# Fitting a Minibinder to an Epimerase/Dehydratase Domain

A surface that mixes hydrocarbon side chains, charged groups and exposed backbone poses a chemical problem: a binder must cover the nonpolar parts while replacing the hydrogen bonds that polar groups lose when water is displaced. Here that surface belonged to an NAD-dependent epimerase/dehydratase domain-containing protein from Hypocreomycetidae. All structures and binding outcomes below are computed predictions, with no measurements behind them.

Target sequence: MSTMQVVAVAGGTGKLGRTIVEAILQSSEYEVIILSRKLEKDIGAPIVPTDYYDTKAITKILEDRNVHTLVSAITMGSPADGRPPPEIQLIQAADASKCTKRMISSDWGFPHTKELSFRIRI

Starting binder, 64 residues: MNRDRRLQKSRPKDIPISSSTTEEEIRQAIKKLILFALSYEFKSNYVEIFFDFKEGKISVVEYN

Predicted complex (target, then binder):
């Protein structure tokens, strides 16, 4: 059993998420897992395929992996299907999880163009 | 309903950003803020990293 706190990063394969995951890995102070809609590789941290709109499934992942902190790095832009970004589901899951003590979100806002979103700035 | 924000004296510092801030500078700012947010003993269970492009800063906001 690890003595380090476990941090889960939702959206950890996106530009913001990779930056966050890299920082956590480089600190060597936490275990990190990535919640992602897709299987990815070569990120340096385990990836757990996750439906962000399924609050109960997220809660189970958080509990099964003993996640202390959930970090949301999901993009706040409009998804193709028109649904709002699933930030509420992540919050609800962290709140429901018996072992998750904290949530850190990044309220990026909605970028004006895809080029700006791609660059995580301006 | 009465979820007072206990923004007493524990507010994390803000990091300035502007139109002249490079992508790498923003990446380094994000790295600093996330490590701060993970290590700091907030009294709240919910913390937000807020990108305020209007005020030209990145800040951490604590909710209780």
């Amino acid at each position: 059993m690890s003595t380090m706190q476990v941090v889960a990063v939702a959206g950890g394969t996106g530009k913001l998420g990779r930056t966050i995951v890299e920082a956590i890995l480089q600190s060597s102070e936490y275990e990190v897992i990535i919640l992602s809609r897709k299987l990815e590789k070569d990120i340096g941290a385990p990836i757990v395929p996750t439906d962000y709109y399924d609050t109960k499934a997220i809660t189970k992942i958080l509990e099964d992996r003993n996640v202390h902190t959930l970090v949301s790095a999901i993009t706040m832009g409009s998804p193709a299907d028109g649904r709002p970004p699933p930030e509420i589901q992540l919050i609800q899951a962290a709140d429901a999880s018996k072992c998750t003590k904290r949530m850190i979100s990044s309220d990026w806002g909605f970028p004006h163009t895809k080029e700006l979103s791609f660059r995580i700035r301006i | 309903m009465n979820r007072d924000r206990r923004l007493q004296k524990s507010r994390p510092k803000d990091i300035p950003i502007s139109s002249s801030t490079t992508e790498e500078e923003i990446r380094q700012a994000i790295k600093k803020l996330i490590l701060f947010a993970l290590s700091y003993e907030f009294k709240s269970n919910y913390v937000e990293i807020f990108f305020d492009f209007k005020e030209g800063k990145i800040s951490v906001v604590e909710y209780n």

In the starting model, the binder's helix lay against the target helix bearing T19, E22 and A23. The binder's second strand and the loop before it paired with the target's backbone at M103 and S105. Each mutant was made from the best design so far and compared with it.

## 1. L38->K

Adding L38->K to the binder was predicted to make binding much weaker. On the binder's helix, L38 had nestled among target V7, I24, Y30, T69 and I104, with its backbone hydrogen-bonded to target R102. The lysine mutant could not be placed reliably on the target. The likely reason was the cost of stripping water from a charged amine in a largely nonpolar pocket.

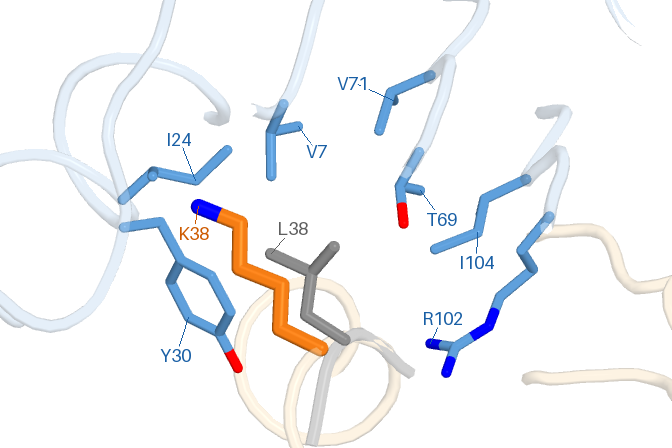
L38->K laid onto the earlier pose near target V7, I24, Y30, T69 and I104, with the old side chain gray, the new one orange and target residues blue. Here and below, any dashes link polar atoms that lie close in one sampled model; the description keeps to bonds found in a majority of the models.

## 2. I30->Q and F50->Y

Once I30->Q and F50->Y were introduced, the design became a weaker binder in the model. Helix residue Q30 touched target L16 and T19, as isoleucine had. On the second strand, F50 had grazed target D107, whereas Y50 made no lasting contact, and the binder moved. A polar amide may have suited target L16 poorly, but the two edits were not separated.

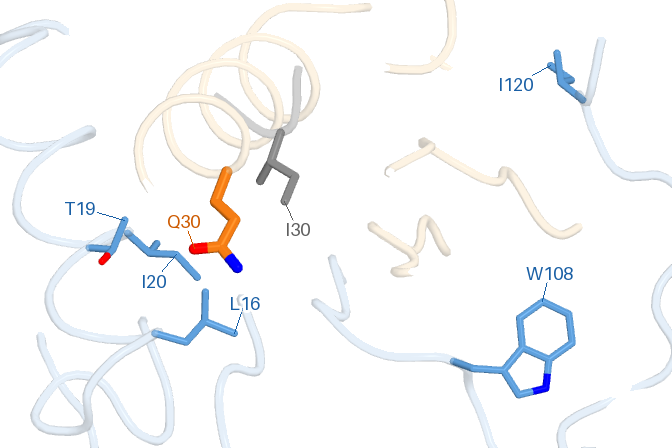
I30->Q beside target L16, T19, I20, W108 and I120.

## 3. N45->V and F51->V

Predicted affinity fell after N45->V and F51->V. Binder loop position 45 kept its hydrogen bond to target M103, which needed only backbone atoms. On the second strand, F51 had rested against target W108, while V51 met target D107 and L116 in a displaced pose. Losing the aromatic contact was a plausible cost, although either edit could have contributed.

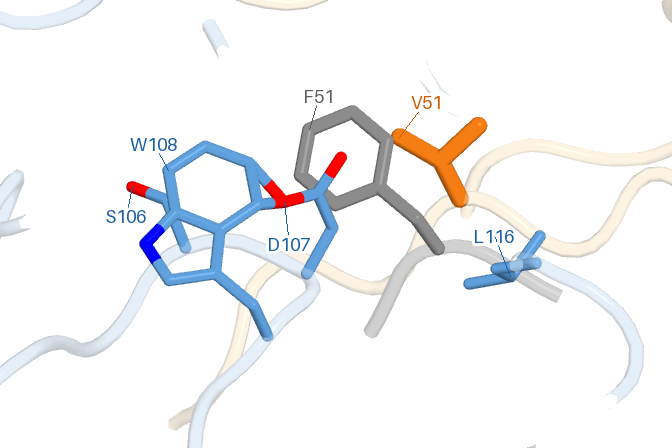
F51->V with target S106, D107, W108 and L116.

## 4. L35->F

The L35->F mutant was predicted to bind less tightly than the best design so far. The ring touched target A23 and S27, as leucine had, but the binder moved. Its N45 reached target K101, while its R27 and K31 lost their salt bridges to target E22 and its I30 left target T19. The bulkier side chain probably pushed the two helices out of alignment.

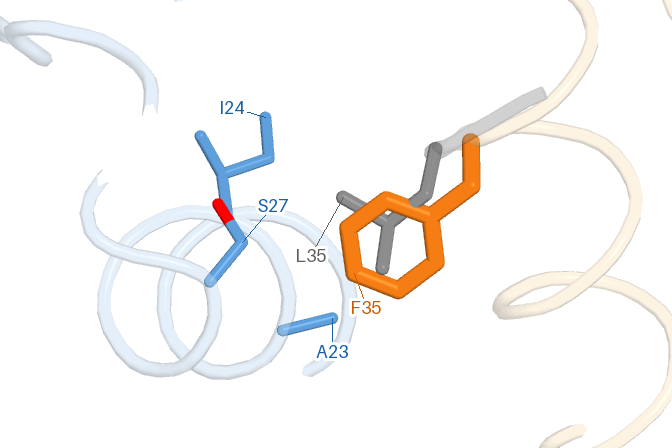
L35->F opposite target A23, I24 and S27.

## 5. A37->S

Versus the best design so far, A37->S was predicted to give an equally good binder. Helix residue A37 had leaned on target I104, whereas serine only brushed target I104 and R102. The binder resettled, bringing its E23 against target K15. A small polar group seemed tolerable here, but the edit was not kept.

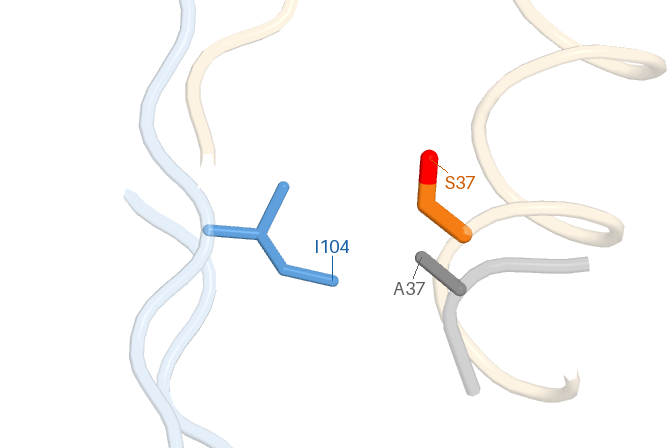
A37->S beside target I104.

## 6. L35->I

For L35->I, the computed binding verdict was neutral. Isoleucine kept the contact with target A23 but not S27. Elsewhere, binder F50 settled against target D107, and binder F51 formed a backbone hydrogen bond with it. Being the same size as leucine, isoleucine apparently fitted where phenylalanine had not. The starting design remained the best so far.

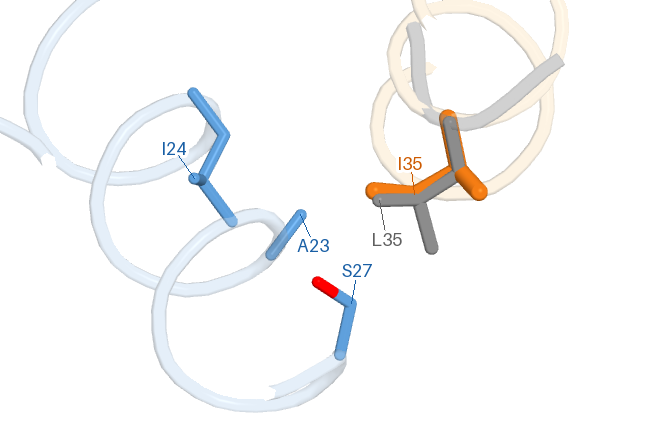
L35->I opposite target A23, I24 and S27.

## 7. S10->I

Adding S10->I was predicted to make binding much tighter. Position 10, on the binder's first strand, had no persistent target contact as either residue. Binder F50 and F51 engaged target D107, and binder L38 lost its backbone hydrogen bond to target R102.

The same D107 contacts had appeared in mutant 6 without benefit, so they hardly explained the gain. Isoleucine favors strand conformations and may have steadied the binder's own fold. S10->I was carried forward.

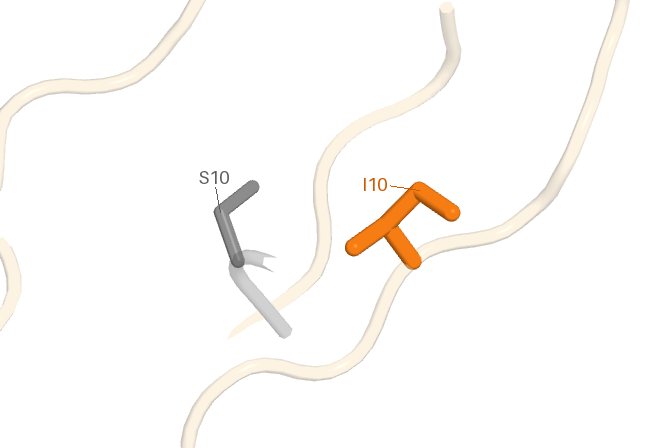
S10->I with the old binder laid onto the new pose and no target residue close enough to draw.

## 8. P12->L and A37->V

With P12->L and A37->V introduced, the design became a much weaker binder in the model. First-strand position 12 stayed clear of the target. Helix residue V37 pressed on target I104, which alanine had only skimmed in this background, and the binder moved. Binder L38 regained its hydrogen bond to target R102, but both it and binder I34 lost target I104, and binder N45 lost its bond to target M103. Valine may have crowded out its neighbors, though it was never tested alone.

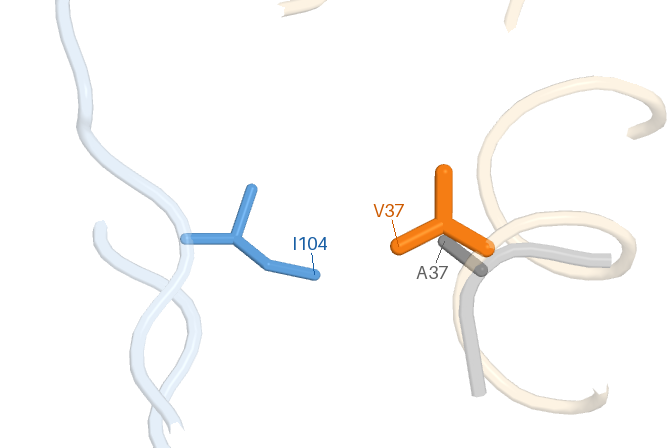
A37->V beside target I104.

## 9. K9->Y and P12->L

Computed affinity was reduced after K9->Y and P12->L. Neither first-strand position held on to the target before or after. Binder A37 and L38 gained backbone hydrogen bonds to target R102, and binder N45 came against it too. These added contacts left the decline unexplained.

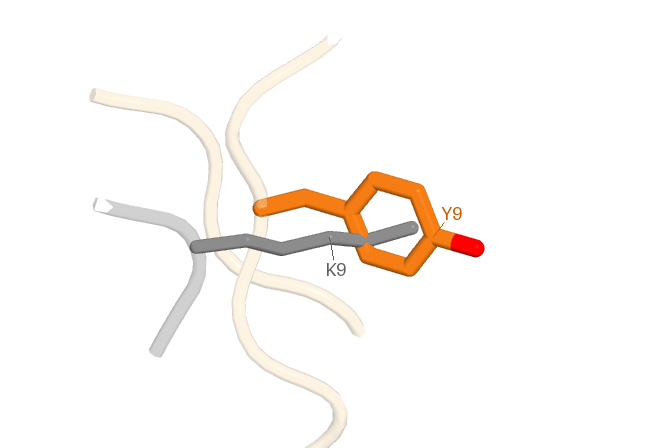
K9->Y, with no target residue near enough to be shown.

## 10. K9->Y

The single K9->Y mutant was also predicted to bind less tightly than the best design so far. Tyrosine, like lysine, found no regular partner on the target, although binder F51 gained a backbone hydrogen bond to target G109. The contacts offered no explanation, but this edit could evidently be harmful without P12->L.

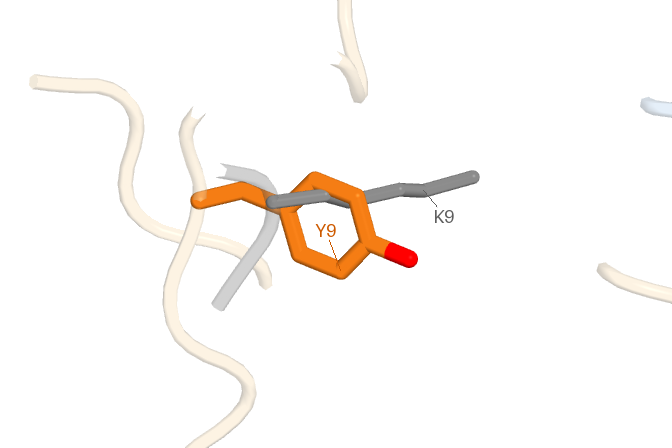
K9->Y as a single edit, with no target residue within drawing distance.

## 11. K9->Y and I49->A

Against the best design so far, the mutant with K9->Y and I49->A was predicted to be the weaker binder. It docked in a different way. Second-strand I49 had touched target I104 and paired with the backbone of target S105 and D107, but A49 was disengaged. Binder Y9, previously away from the interface, now lay against target I91, M103 and S105. Trimming I49 may have loosened the old arrangement, and the tyrosine's new seat apparently did not compensate.

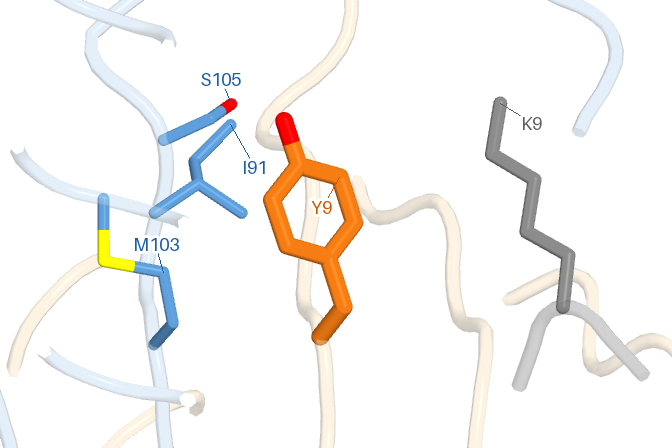
K9->Y near target I91, M103 and S105, with the old binder laid onto the new pose.

## 12. R27->L and F51->H

For R27->L and F51->H, the predicted verdict was strongly unfavorable. Helix residue L27 still touched target T19 but could form neither arginine's hydrogen bond to it nor the salt bridge to target E22. Second-strand H51 gave up target W108 and the backbone bond to D107, bonding instead to the backbone of target L116.

As the binder moved, its I34 reached target I24, but its K31, L35 and I49 let go of target E22, S27 and I104, respectively. Both edits removed plausible anchors, so neither could be singled out.

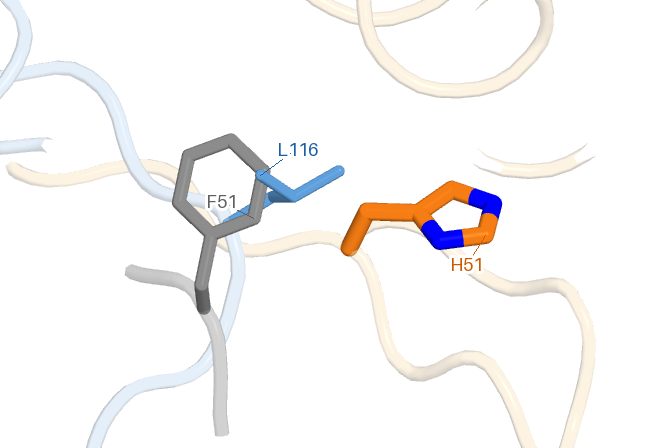
F51->H near target L116, with the old binder laid onto the new pose.

## 13. K9->Y and D14->L

Adding K9->Y and D14->L was predicted to make binding tighter. The binder took up a different pose, in which these previously unengaged first-strand positions both met the target. Binder Y9 covered target I91, M103 and S105, much as Y46 had in the starting design, and binder L14 formed a backbone hydrogen bond with target W108. The first strand had replaced the second along the target's strand edge.

Tyrosine alone had been unfavorable, which pointed to a role for D14->L, alone or in combination. Backbone bonding does not require leucine, so removing a negative charge near target D107 may have mattered more. Both edits were carried forward.

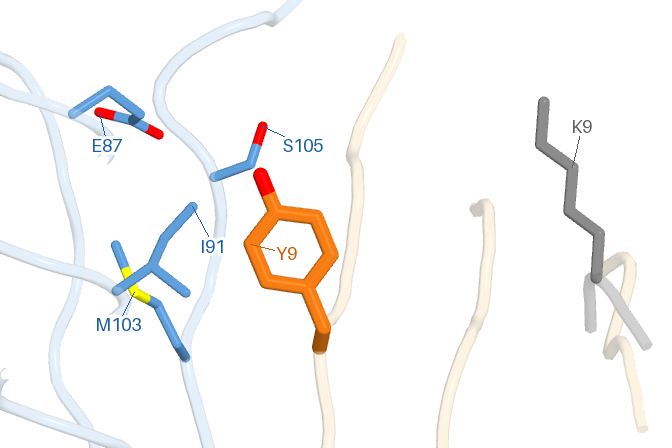
K9->Y with target E87, I91, M103 and S105, the old binder laid onto the new pose.

## 14. R5->Q and T22->V

Once R5->Q and T22->V were introduced, the design became a far weaker binder in the model. Both lay in binder loops. R5 had hydrogen-bonded to the backbone of target S97, and T22 had grazed target R119; neither replacement kept its contact. The binder moved, its Q8 leaving target R102 and its S18 losing a backbone bond to target R119. These polar loop residues may have helped position the binder, but their shares were unresolved.

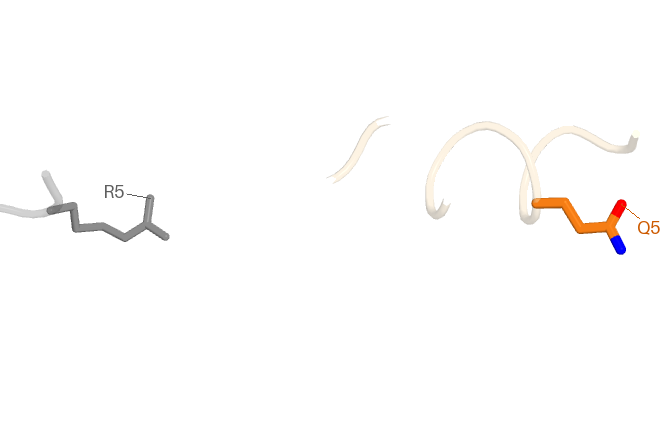
R5->Q with the old binder laid onto the new pose and no target residue close enough to show.

## 15. F50->M

Modelled affinity dropped sharply after F50->M. Second-strand F50 now had no stable target contact, and methionine merely brushed target D107. Yet binder L7 lost target A94, D95 and T100, while contacts from the starting design returned: binder L35 with target S27, N45 with target M103, and Y46 with target I91. Phenylalanine may have supported the fold that presented the first strand, an indirect role also compatible with mutant 2.

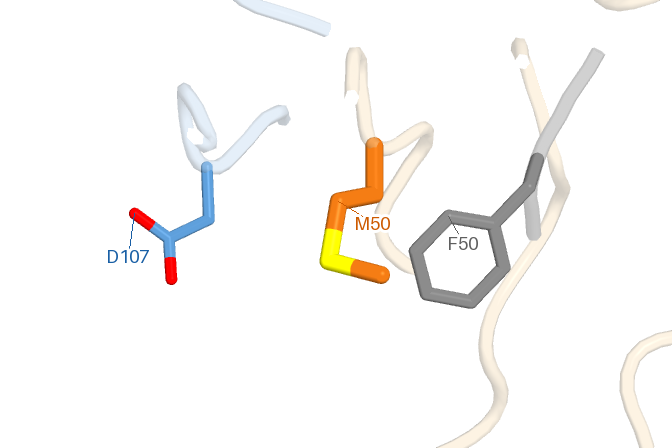
F50->M near target D107, with the old binder laid onto the new pose.

## 16. P12->H and I17->V

The mutant carrying P12->H and I17->V was predicted to bind far less tightly than the best design so far. First-strand P12 had fitted against target I104, S105 and W108, and loop residue I17 against target L116. Both replacements lost touch with the target. As in mutant 15, binder L7 came away and the older contacts of binder L35, N45 and Y46 returned. A larger, polar ring at 12, a shorter side chain at 17, or both may have undermined the newer pose.

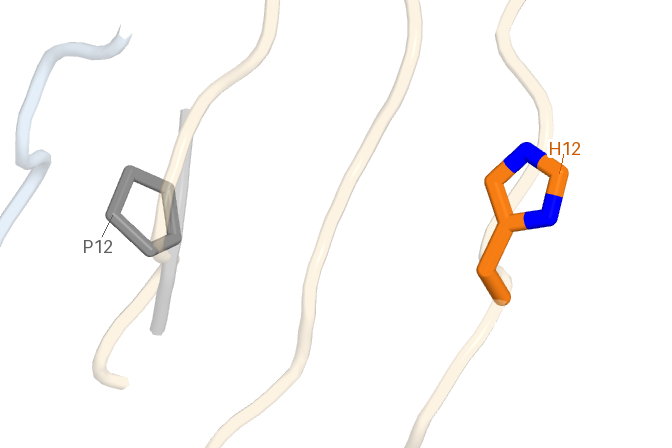
P12->H with the old binder laid onto the new pose and no target residue in drawing range.

## 17. I15->F and A37->L

Versus the best design so far, I15->F with A37->L was predicted to give the weaker binder. First-strand position 15 remained off the target. Helix residue L37 kept alanine's contact with target I104 and its backbone bond to target R102. Binder S39 gained a backbone bond to target Y30, but binder L38 lost target I104 and binder I26 lost target R119. Crowding at 37 would fit both this result and mutant 8, though each included a second edit.

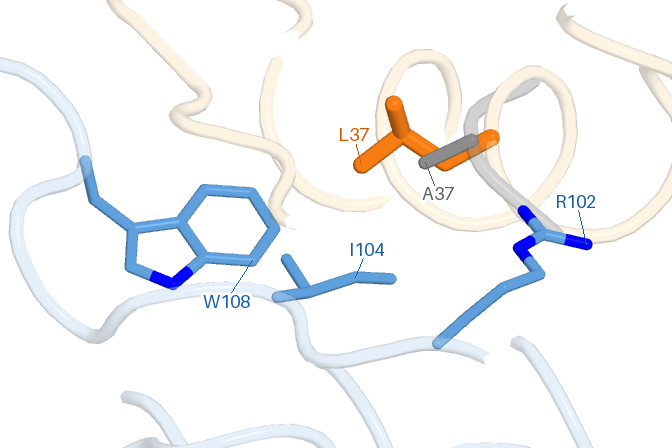
A37->L among target R102, I104 and W108.

## What the predictions favor

The best design overall was mutant 13, carrying K9->Y, S10->I and D14->L. It was predicted to bind far better than the starting design, with a confidently modelled interface.

Final sequence: MNRDRRLQYIRPKLIPISSSTTEEEIRQAIKKLILFALSYEFKSNYVEIFFDFKEGKISVVEYN

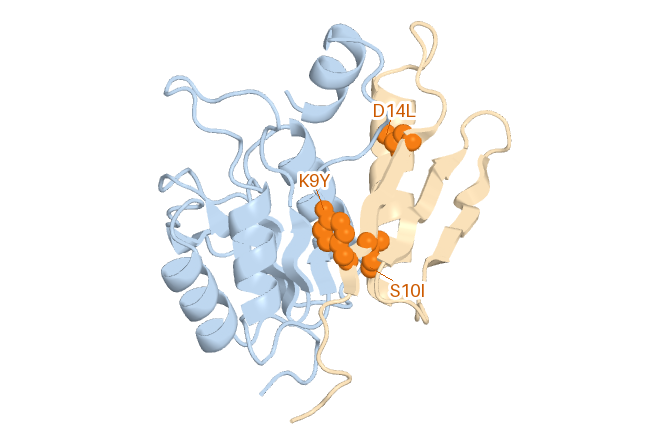
The final complex, with the target pale blue, the binder pale orange and the side chains that differ from the start as orange spheres.

The predictions favored a binder strand paired with the target's exposed backbone, here through binder Q8, I10 and L14 bonding to target K101, M103, S105 and W108. Along and beside that strand, binder L7, Y9, P12 and I17 supplied nonpolar cover, and binder R11 formed a salt bridge with target D107. Tyrosine at 9 was part of an improvement only when accompanied by L14.

On the binder's helix, the models favored aliphatic side chains at 30, 34 and especially 38, facing target residues such as L16, I20, I24 and I104. Leucine or isoleucine suited position 35, and a small residue suited 37. Charged groups belonged beside complementary partners: binder R27 and K31 with target E22, and binder E23 with target K15 and R119.

The predictions argued most directly against lysine at binder position 38, phenylalanine at 35 and methionine at 50. Paired edits also counseled caution in enlarging A37 or replacing R5, P12, I17, R27 or F51. Positions with no target contact deserved equal care, since S10->I and F50->M each changed predicted binding greatly from outside the interface.